# Minibinder substitutions against a Micromonospora DUF2750 domain-containing protein

Target, a DUF2750 domain-containing protein from Micromonospora: MTVSAAHSAAFRSEAPAAGRVWTLLENDGSYIAPHKPDGSRAMPFWSLRSRAQRVVEQVPAYNGLEIVSMPFDQWLRDFVPWLAEQGVLIGVNWSGERATGYDVSPQDMLGWFTGLEGSSSPTAAID

Starting design, an 83-residue minibinder: SEVEELYEELLRAYRLLAEHSDFKEEFRAMARELEAAGPDEEAVKEAKKKLNRLINERPPGIMRKMHRLLKENGVDVGEFFIN

A model of the two together, with the target as the first chain:
């Protein structure tokens, strides 16, 4: 299992359990969403504050940026679909001195959690 | 200029968002403060930061509605919410 795969698996278990996700603000209050060489852009999210803190400390470009968070359920229900509208990918638990990791489409992220209702029980209409 | 363009877009954003009842006085106050300062580079930077903070402290559903309102009314401040 690669480091990126392990961090992606950790996100899947940790974020619902923590009830929150973490990201970074630029100094002007905007969310970070760096462009990649292939022209896509991704907004990073961490499943634990300590994961974001390590990246802020290790990555010069992110040094001093503010760590902020939002509730996991609201993030999945409202923020992730908003990222789909913006054409922005989701960076999953980026790590290391270069802040690398998997980037996942908002559509795939919703599928990780079996839609917004599927995390704890199926709907009666489906059954 | 770029500063004047952002100044005008921020004022349009504040005024449009002020029509939303939950934050009316906050956005009106921000618009008055920015108008009093004029298209000054530091005032515009501070106003952008205040707007981003107010929106980013809201629940994501409210934030999403605010962004949709701006977009639907042709107020293009998109680069300053995600950068």
């Amino acid at each position: 299992m690669t480091v990126s795969a392990a961090h992606s698996a950790a996100f899947r278990s940790e974020a619902p359990a923590a009830g929150r996700v973490w990201t970074l603000l630029e100094n002007d209050g905007s969310y970070i969403a760096p462009h990649k060489p292939d022209g896509s852009r991704a907004m990073p999210f961490w499943s634990l504050r300590s994961r974001a803190q390590r990246v802020v400390e290790q990555v010069p470009a992110y040094n001093g940026l503010e760590i902020v968070s939002m509730p996991f359920d609201q993030w999945l229900r409202d923020f992730v679909p908003w990222l789909a509208e913006q054409g922005v990918l989701i960076g999953v638990n980026w790590s290391g001195e270069r802040a690398t990791g998997y980037d996942v489409s908002p559509q795939d992220m919703l599928g990780w959690f079996t839609g917004l209702e599927g995390s704890s029980s199926p709907t009666a209409a489906i059954d | 200029s770029e500063v004047e363009e952002l100044y005008e877009e921020l004022l349009r954003a504040y005024r449009l968002l002020a029509e939303h009842s939950d934050f009316k006085e906050e956005f009106r106050a921000m618009a008055r403060e920015l108008e009093a300062a004029g298209p000054d580079e530091e005032a515009v930077k501070e106003a952008k930061k205040k707007l981003n903070r107010l929106i980013n402290e809201r629940p994501p559903g409210i934030m999403r509605k605010m962004h949709r309102l701006l977009k639907e009314n042709g107020v293009d401040v998109g680069e300053f919410f995600i950068n």

The site spanned a target loop around Asp28 to Tyr31, a strand carrying Glu66, and a helical face including Gln74, Phe79, Trp82 and Glu85. The binder's third helix met the loop and strand, its fourth lay against the helical face, and its C-terminal tail paired with the backbone of target Tyr31.

All structures and binding effects here were computed, and would need confirming by experiment. Each mutant was made from the incumbent, the best design up to that point, and compared with it. Substitutions were always in the binder.

## The helices facing the target loop and Trp82

Asn52His replaced a residue that hydrogen-bonded to the backbone of target Asp28 and rested against Gly29. The substitution was predicted to weaken binding. The mutant could not be placed reliably on the target, so its contacts were unknown, but a histidine ring may have fitted this loop less easily than a compact amide.

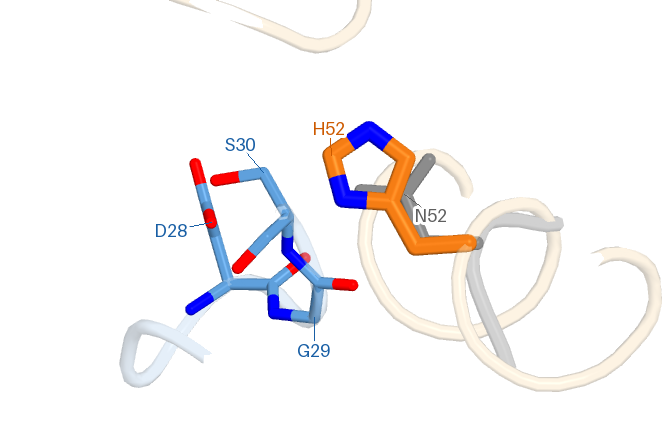
Asn52His overlaid on the incumbent's pose, with the old side chain gray, the new one orange, and target Asp28, Gly29 and Ser30 blue. In every panel, a dashed line is a polar contact in that particular model; the description keeps to bonds found in a majority of the models.

Binder Pro60, at the start of the fourth helix, sat against target Met70, Gln74 and Phe79. Pro60Arg weakened predicted binding and left the docking uncertain. A long, charged side chain was probably a poor match for this largely nonpolar patch.

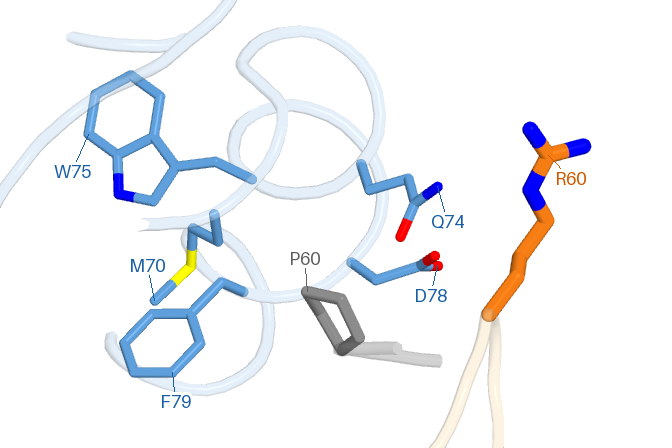
Pro60Arg overlaid on the incumbent's pose, near target Met70, Gln74 and Phe79.

Arg64His/Arg68Lys changed arginines that formed salt bridges with target Glu85; binder Arg64 also lay against target Pro81 and Trp82. Binding was predicted to weaken greatly, and no dependable complex emerged. Histidine is mostly uncharged and lysine lacks arginine's broad guanidinium group, so poorer pairing with Glu85 was plausible, though neither substitution was isolated.

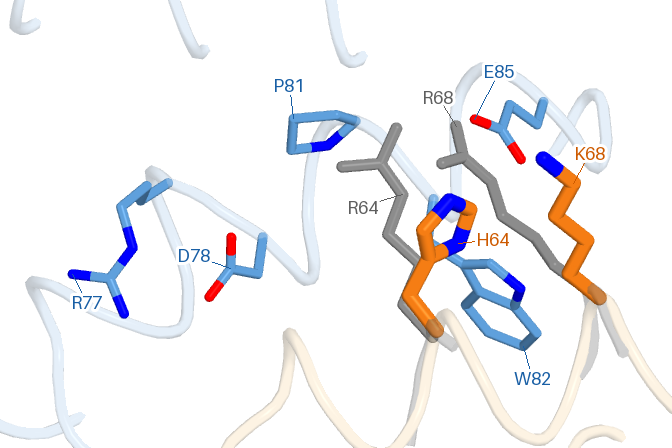
Arg64His/Arg68Lys beside target Pro81, Trp82 and Glu85.

## The tail and helix contacts around target Tyr31 and Trp82

Ile82Glu put a charge on a tail residue that had touched target Trp82 and Gln86. Predicted binding was essentially unchanged, and the starting design remained the incumbent. The glutamate lay against target Ile32 and the like-charged Glu26, with backbone hydrogen bonds to Ser30, Tyr31 and Arg41. Pairing with target Tyr31 shifted from binder positions 81 and 83 to 80 and 82, suggesting that the tail could slide to accommodate a substitution.

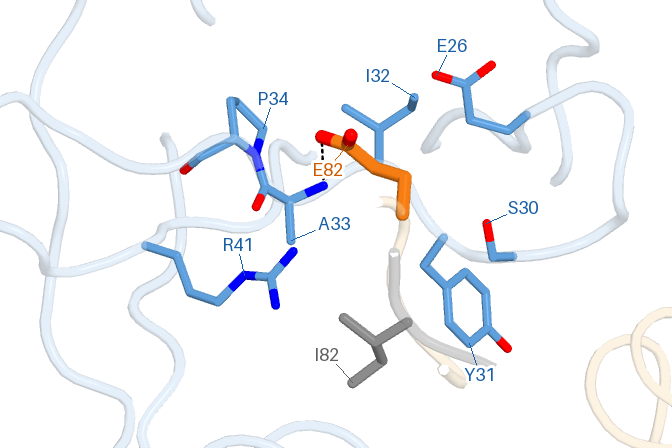
Ile82Glu near target Glu26, Tyr31 and Arg41, with the incumbent overlaid on the new pose.

In Gly61Asn/Arg64Tyr, the glycine had only grazed target Asp78, whereas the arginine had engaged Pro81, Trp82 and Glu85. The pair was predicted to weaken binding. Its new contacts could not be established. Tyrosine cannot form a salt bridge, which offered one explanation, but the added bulk at binder position 61 may also have mattered.

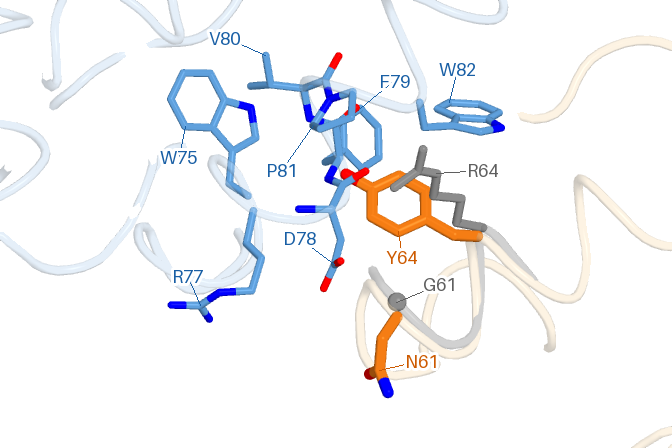
Gly61Asn/Arg64Tyr overlaid on the incumbent's pose, near target Asp78, Pro81 and Trp82.

Binder Asn56 hydrogen-bonded to the backbone of target Gly29 and leaned on Tyr31, while binder His67 lay against target Trp82. With Asn56Asp/His67Met, predicted binding weakened sharply and the binder's placement became unclear. Aspartate lacks the amide's hydrogen-bond donor and would have brought negative charge to an acidic region. That was a possible cause, although the methionine's share was unknown.

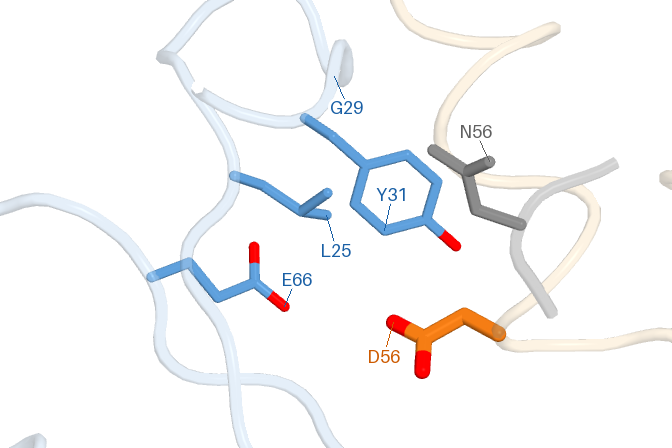
Asn56Asp overlaid on the incumbent's pose, near target Gly29, Tyr31 and Glu66.

Lys49Gln/Arg64His altered a lysine touching target Asp28 and the arginine spanning target Pro81, Trp82 and Glu85. This mutant was predicted to bind far more weakly. There was no trustworthy structure to inspect, but both substitutions removed positive charge beside target carboxylates, which likely reduced the attraction.

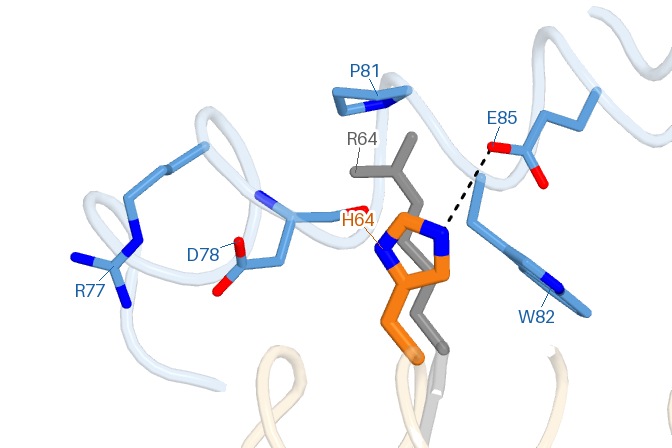
Arg64His beside target Pro81, Trp82 and Glu85.

Asn56Val/Pro60Lys/Arg64Lys/Asn83Ser ranged across the interface. On the target, the old residues had met, respectively, Gly29 and Tyr31; Met70, Gln74 and Phe79; Pro81, Trp82 and Glu85; and the Tyr31 backbone. The combination was predicted to weaken binding, with its geometry unresolved. Losing the amide at binder position 56 or crowding position 60 could have contributed, but the effects were inseparable.

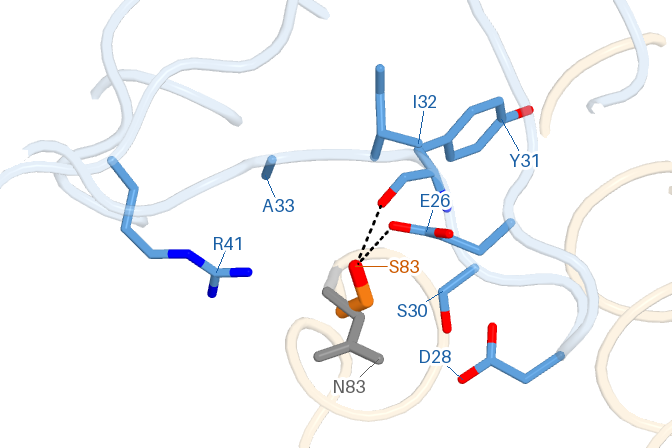
Asn83Ser beside target Glu26, Tyr31 and Arg41.

Lys48Arg/Phe81Ser replaced a lysine that brushed target Asp28 and a phenylalanine whose backbone paired with target Tyr31. It made little difference to predicted binding and was not kept. Binder Arg48 stayed peripheral, while Ser81 retained the pairing, touched target Glu26 and made a backbone hydrogen bond to Arg41. Binder Glu79 picked up contacts with target Tyr31 and Trp82 as binder Asn83 and Ile82 gave them up, so rearrangement of the tail again seemed to compensate.

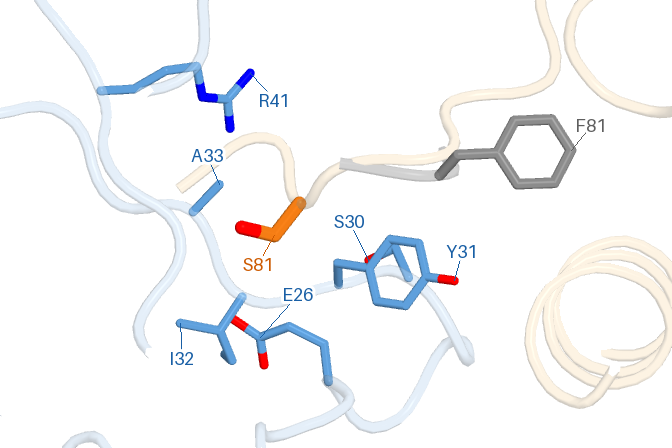
Phe81Ser near target Glu26, Tyr31 and Arg41, with the incumbent overlaid on the new pose.

## Target Glu66, Glu85 and the surface between them

Arg53Asp reversed the charge of the binder residue that formed a salt bridge with target Glu66. A large loss of binding was predicted. Although the mutant had no well-defined position on the target, the likely cause was that an attraction had become a repulsion between carboxylates.

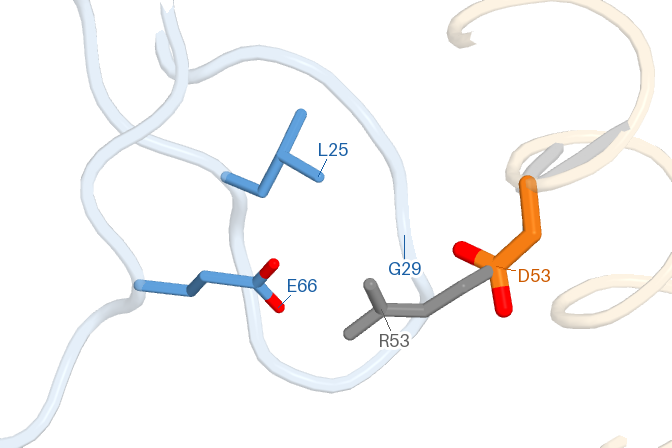
Arg53Asp overlaid on the incumbent's pose, near target Leu25, Gly29 and Glu66.

Asn56Ser/Arg64Met changed the asparagine at target Gly29 and Tyr31 together with the arginine at target Pro81, Trp82 and Glu85. It was predicted to weaken binding severely, and no contacts could be assigned with confidence. Serine may have been too short to reach the loop, and methionine offered packing without charge; either or both could have been responsible.

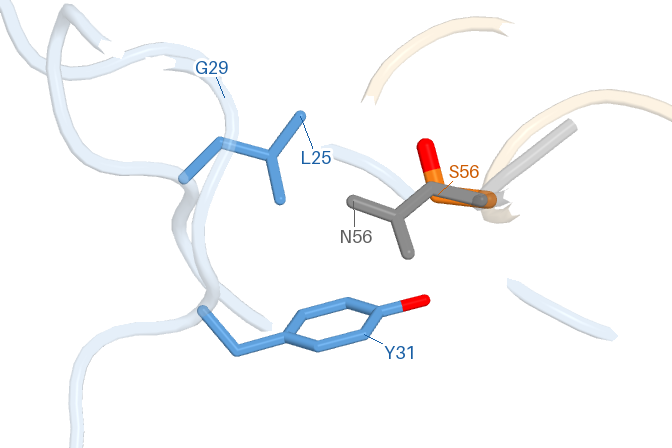
Asn56Ser overlaid on the incumbent's pose, near target Leu25, Gly29 and Tyr31.

Binder Met63 nestled against target Phe79 and Trp82, and binder Arg68 paired with target Glu85. Met63Ser/Arg68Val weakened the modelled binding and gave no reliable arrangement. The pair presumably sacrificed both nonpolar packing and a salt bridge, in unknown proportions.

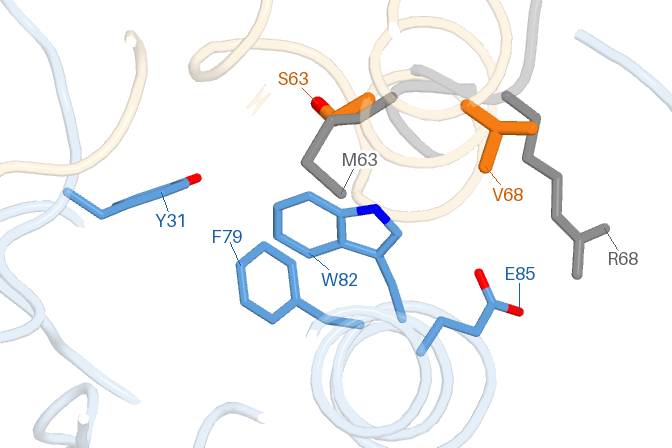
Met63Ser/Arg68Val beside target Tyr31, Phe79, Trp82 and Glu85.

Phe80Tyr added a hydroxyl to a binder residue in only glancing contact with target Ser30. Predicted binding stayed about level, so the starting design was still the incumbent. The tyrosine formed a main-chain hydrogen bond with target Tyr31. Such a bond does not use the hydroxyl, which may explain why the addition mattered so little.

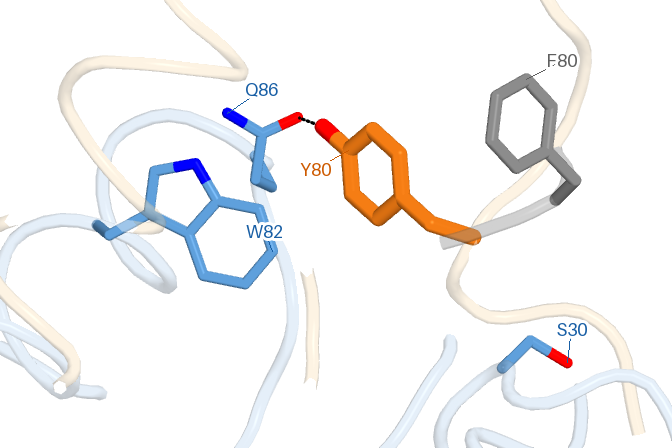
Phe80Tyr with target Ser30, Trp82 and Gln86.

Glu57Lys reversed the charge of a third-helix residue that had no persistent target contact. It was predicted to strengthen binding, and the mutant became the incumbent. The lysine formed a salt bridge with target Glu66. The gain probably came from this pairing, perhaps helped by removing a negative charge near an acidic surface.

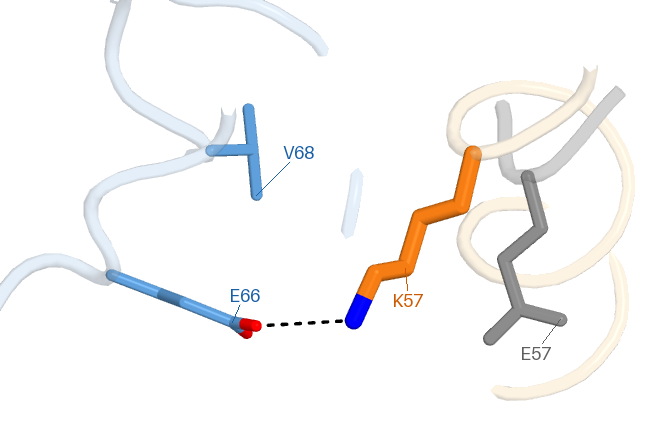
Glu57Lys beside target Glu66 and Val68.

## Packing at target Trp82, along the loop and behind the interface

His67Ser/Phe81Met, made with binder Lys57 in place, changed the histidine resting on target Trp82 and the phenylalanine paired with the target Tyr31 backbone. Predicted binding strengthened, and both substitutions were carried forward. The serine hydrogen-bonded to Trp82 while staying against it, and the methionine kept the backbone pairing and also reached Trp82. A small polar group and a flexible nonpolar one may together have fitted the indole better than the rings they replaced.

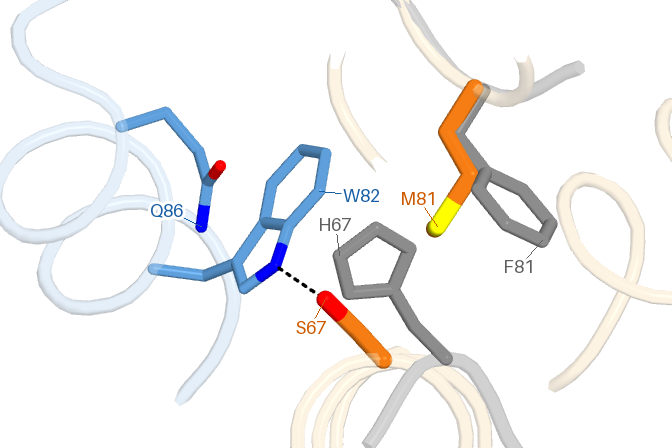
His67Ser/Phe81Met beside target Trp82 and Gln86.

Tyr14Met/Arg53Phe/Leu54Phe/Pro60Ala replaced the arginine paired with target Glu66 and the proline on target Met70, Gln74 and Phe79; binder Tyr14 and Leu54 had no lasting target contacts. The set was predicted to strengthen binding and gave the new incumbent. Binder Phe53 spread over target Leu25, Asn27, Asp28 and Gly29, binder Ala60 stayed against target Gln74 and Phe79, and the other replacements remained off the interface. With binder Lys57 available to pair with Glu66, position 53 may have been free to trade charge for packing, though no substitution could be credited alone.

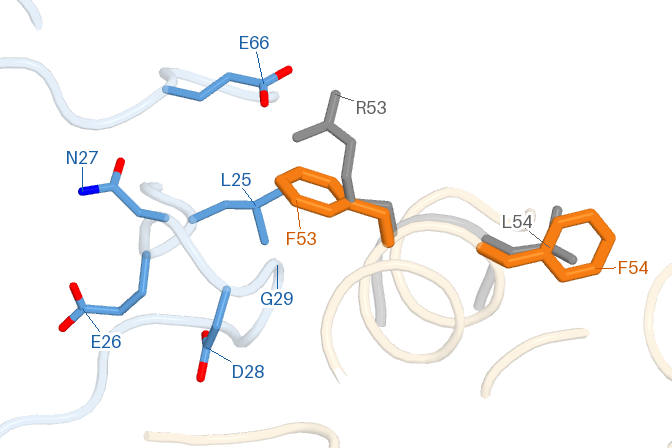
Arg53Phe/Leu54Phe with target Leu25, Asn27, Asp28, Gly29 and Glu66.

Asn52Val/Ala60Gly removed the amide bonded to the target Asp28 backbone and trimmed the alanine touching target Gln74 and Phe79. Binding was predicted to become much weaker. The valine touched target Gly29 and Ser30 without the hydrogen bond, and the glycine merely skimmed its patch. Binder Asn83 also lost a backbone hydrogen bond that the incumbent had made with target Ala33. Both helices probably lost some grip, and glycine may also have loosened the fourth.

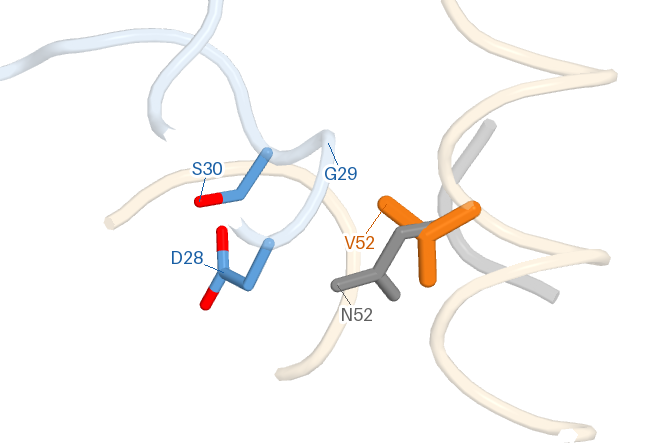
Asn52Val beside target Asp28, Gly29 and Ser30.

Asn52His/Ile82Leu changed the same asparagine at target Asp28 and Gly29, along with the isoleucine on target Trp82 and Gln86. The pair was predicted to weaken binding greatly. Yet the histidine kept the hydrogen bond to Asp28, while the leucine met target Tyr31, Ala33 and Trp82 and made a backbone hydrogen bond to Arg41. These contacts did not explain the loss. Asn52His had been unfavorable alone, but the leucine could not be ruled out.

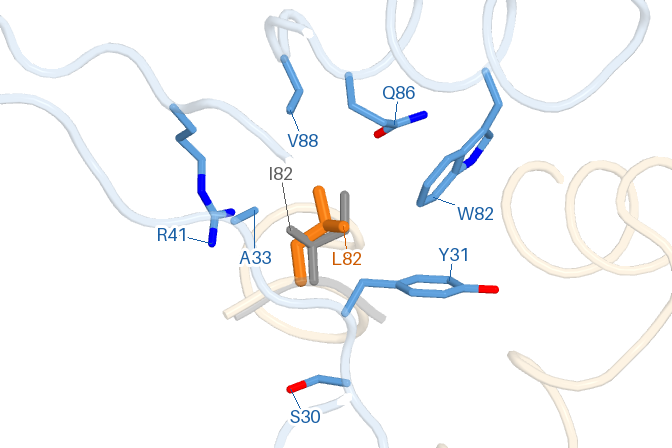
Ile82Leu among target Tyr31, Ala33, Arg41 and Trp82.

Phe27Tyr/Val75Phe changed residues in the binder's second helix and a loop, neither in sustained contact with the target. Stronger binding was predicted, and both were kept. Neither new side chain engaged the target. Elsewhere, binder Ala60 gained a backbone hydrogen bond to target Gln74, and binder Met63 and Ile82 reached target Tyr31 and Val88, respectively. Binder Lys48, Ile82 and Asn83 lost their respective interactions with target Asp28, Gln86 and Ala33. An adjustment of the binder's own packing was possible, but the contacts gave no clear explanation.

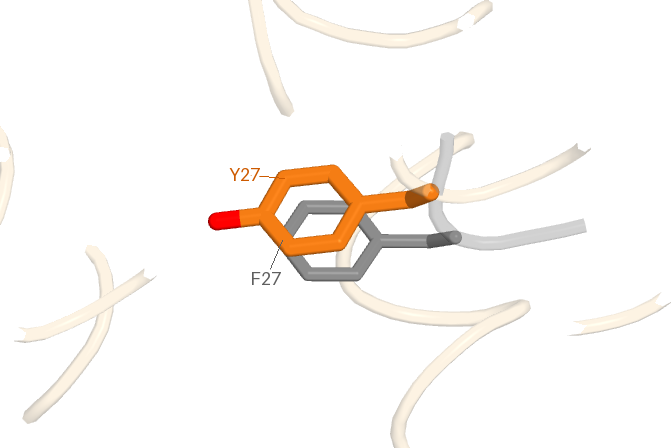
Phe27Tyr in the binder, with no target residue near enough to be drawn.

## The interface as a whole

The best design overall carried Tyr14Met/Phe27Tyr/Arg53Phe/Leu54Phe/Glu57Lys/Pro60Ala/His67Ser/Val75Phe/Phe81Met. It was predicted to bind far more strongly than the starting design, and its interface was modelled with confidence.

Final design: SEVEELYEELLRAMRLLAEHSDFKEEYRAMARELEAAGPDEEAVKEAKKKLNFFINKRPAGIMRKMSRLLKENGFDVGEFMIN

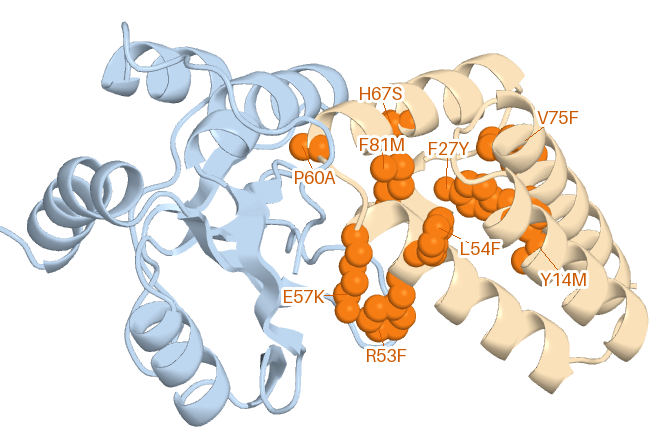
The whole final complex, with the target pale blue, the binder pale orange, and side chains that differ from the start as orange spheres.

Along the target loop, the predictions favored asparagines at binder positions 52 and 56, hydrogen-bonded to the backbone of target Asp28 and Gly29. They favored positive charge opposite the target's glutamates, with binder Lys57 at Glu66 and binder Arg64 and Arg68 at Glu85. With Lys57 present, an aromatic ring at binder position 53 could cover target Leu25 and Gly29.

On the target's helical face, the preferred binder had a compact side chain at 60, methionines at 63 and 81, and a small hydrogen-bonding residue at 67, together covering target Phe79 and Trp82. The tail tolerated several side chains while keeping backbone pairing with target Tyr31. Many of these preferences came from combined substitutions, and Glu57Lys was the only gain isolated to one position.

The predictions argued against an acid at binder position 53, histidine at 52 and a long basic residue at 60. They also disfavored the combinations that put valine at 52 with glycine at 60, or that replaced binder Asn56, Met63, Arg64 or Arg68.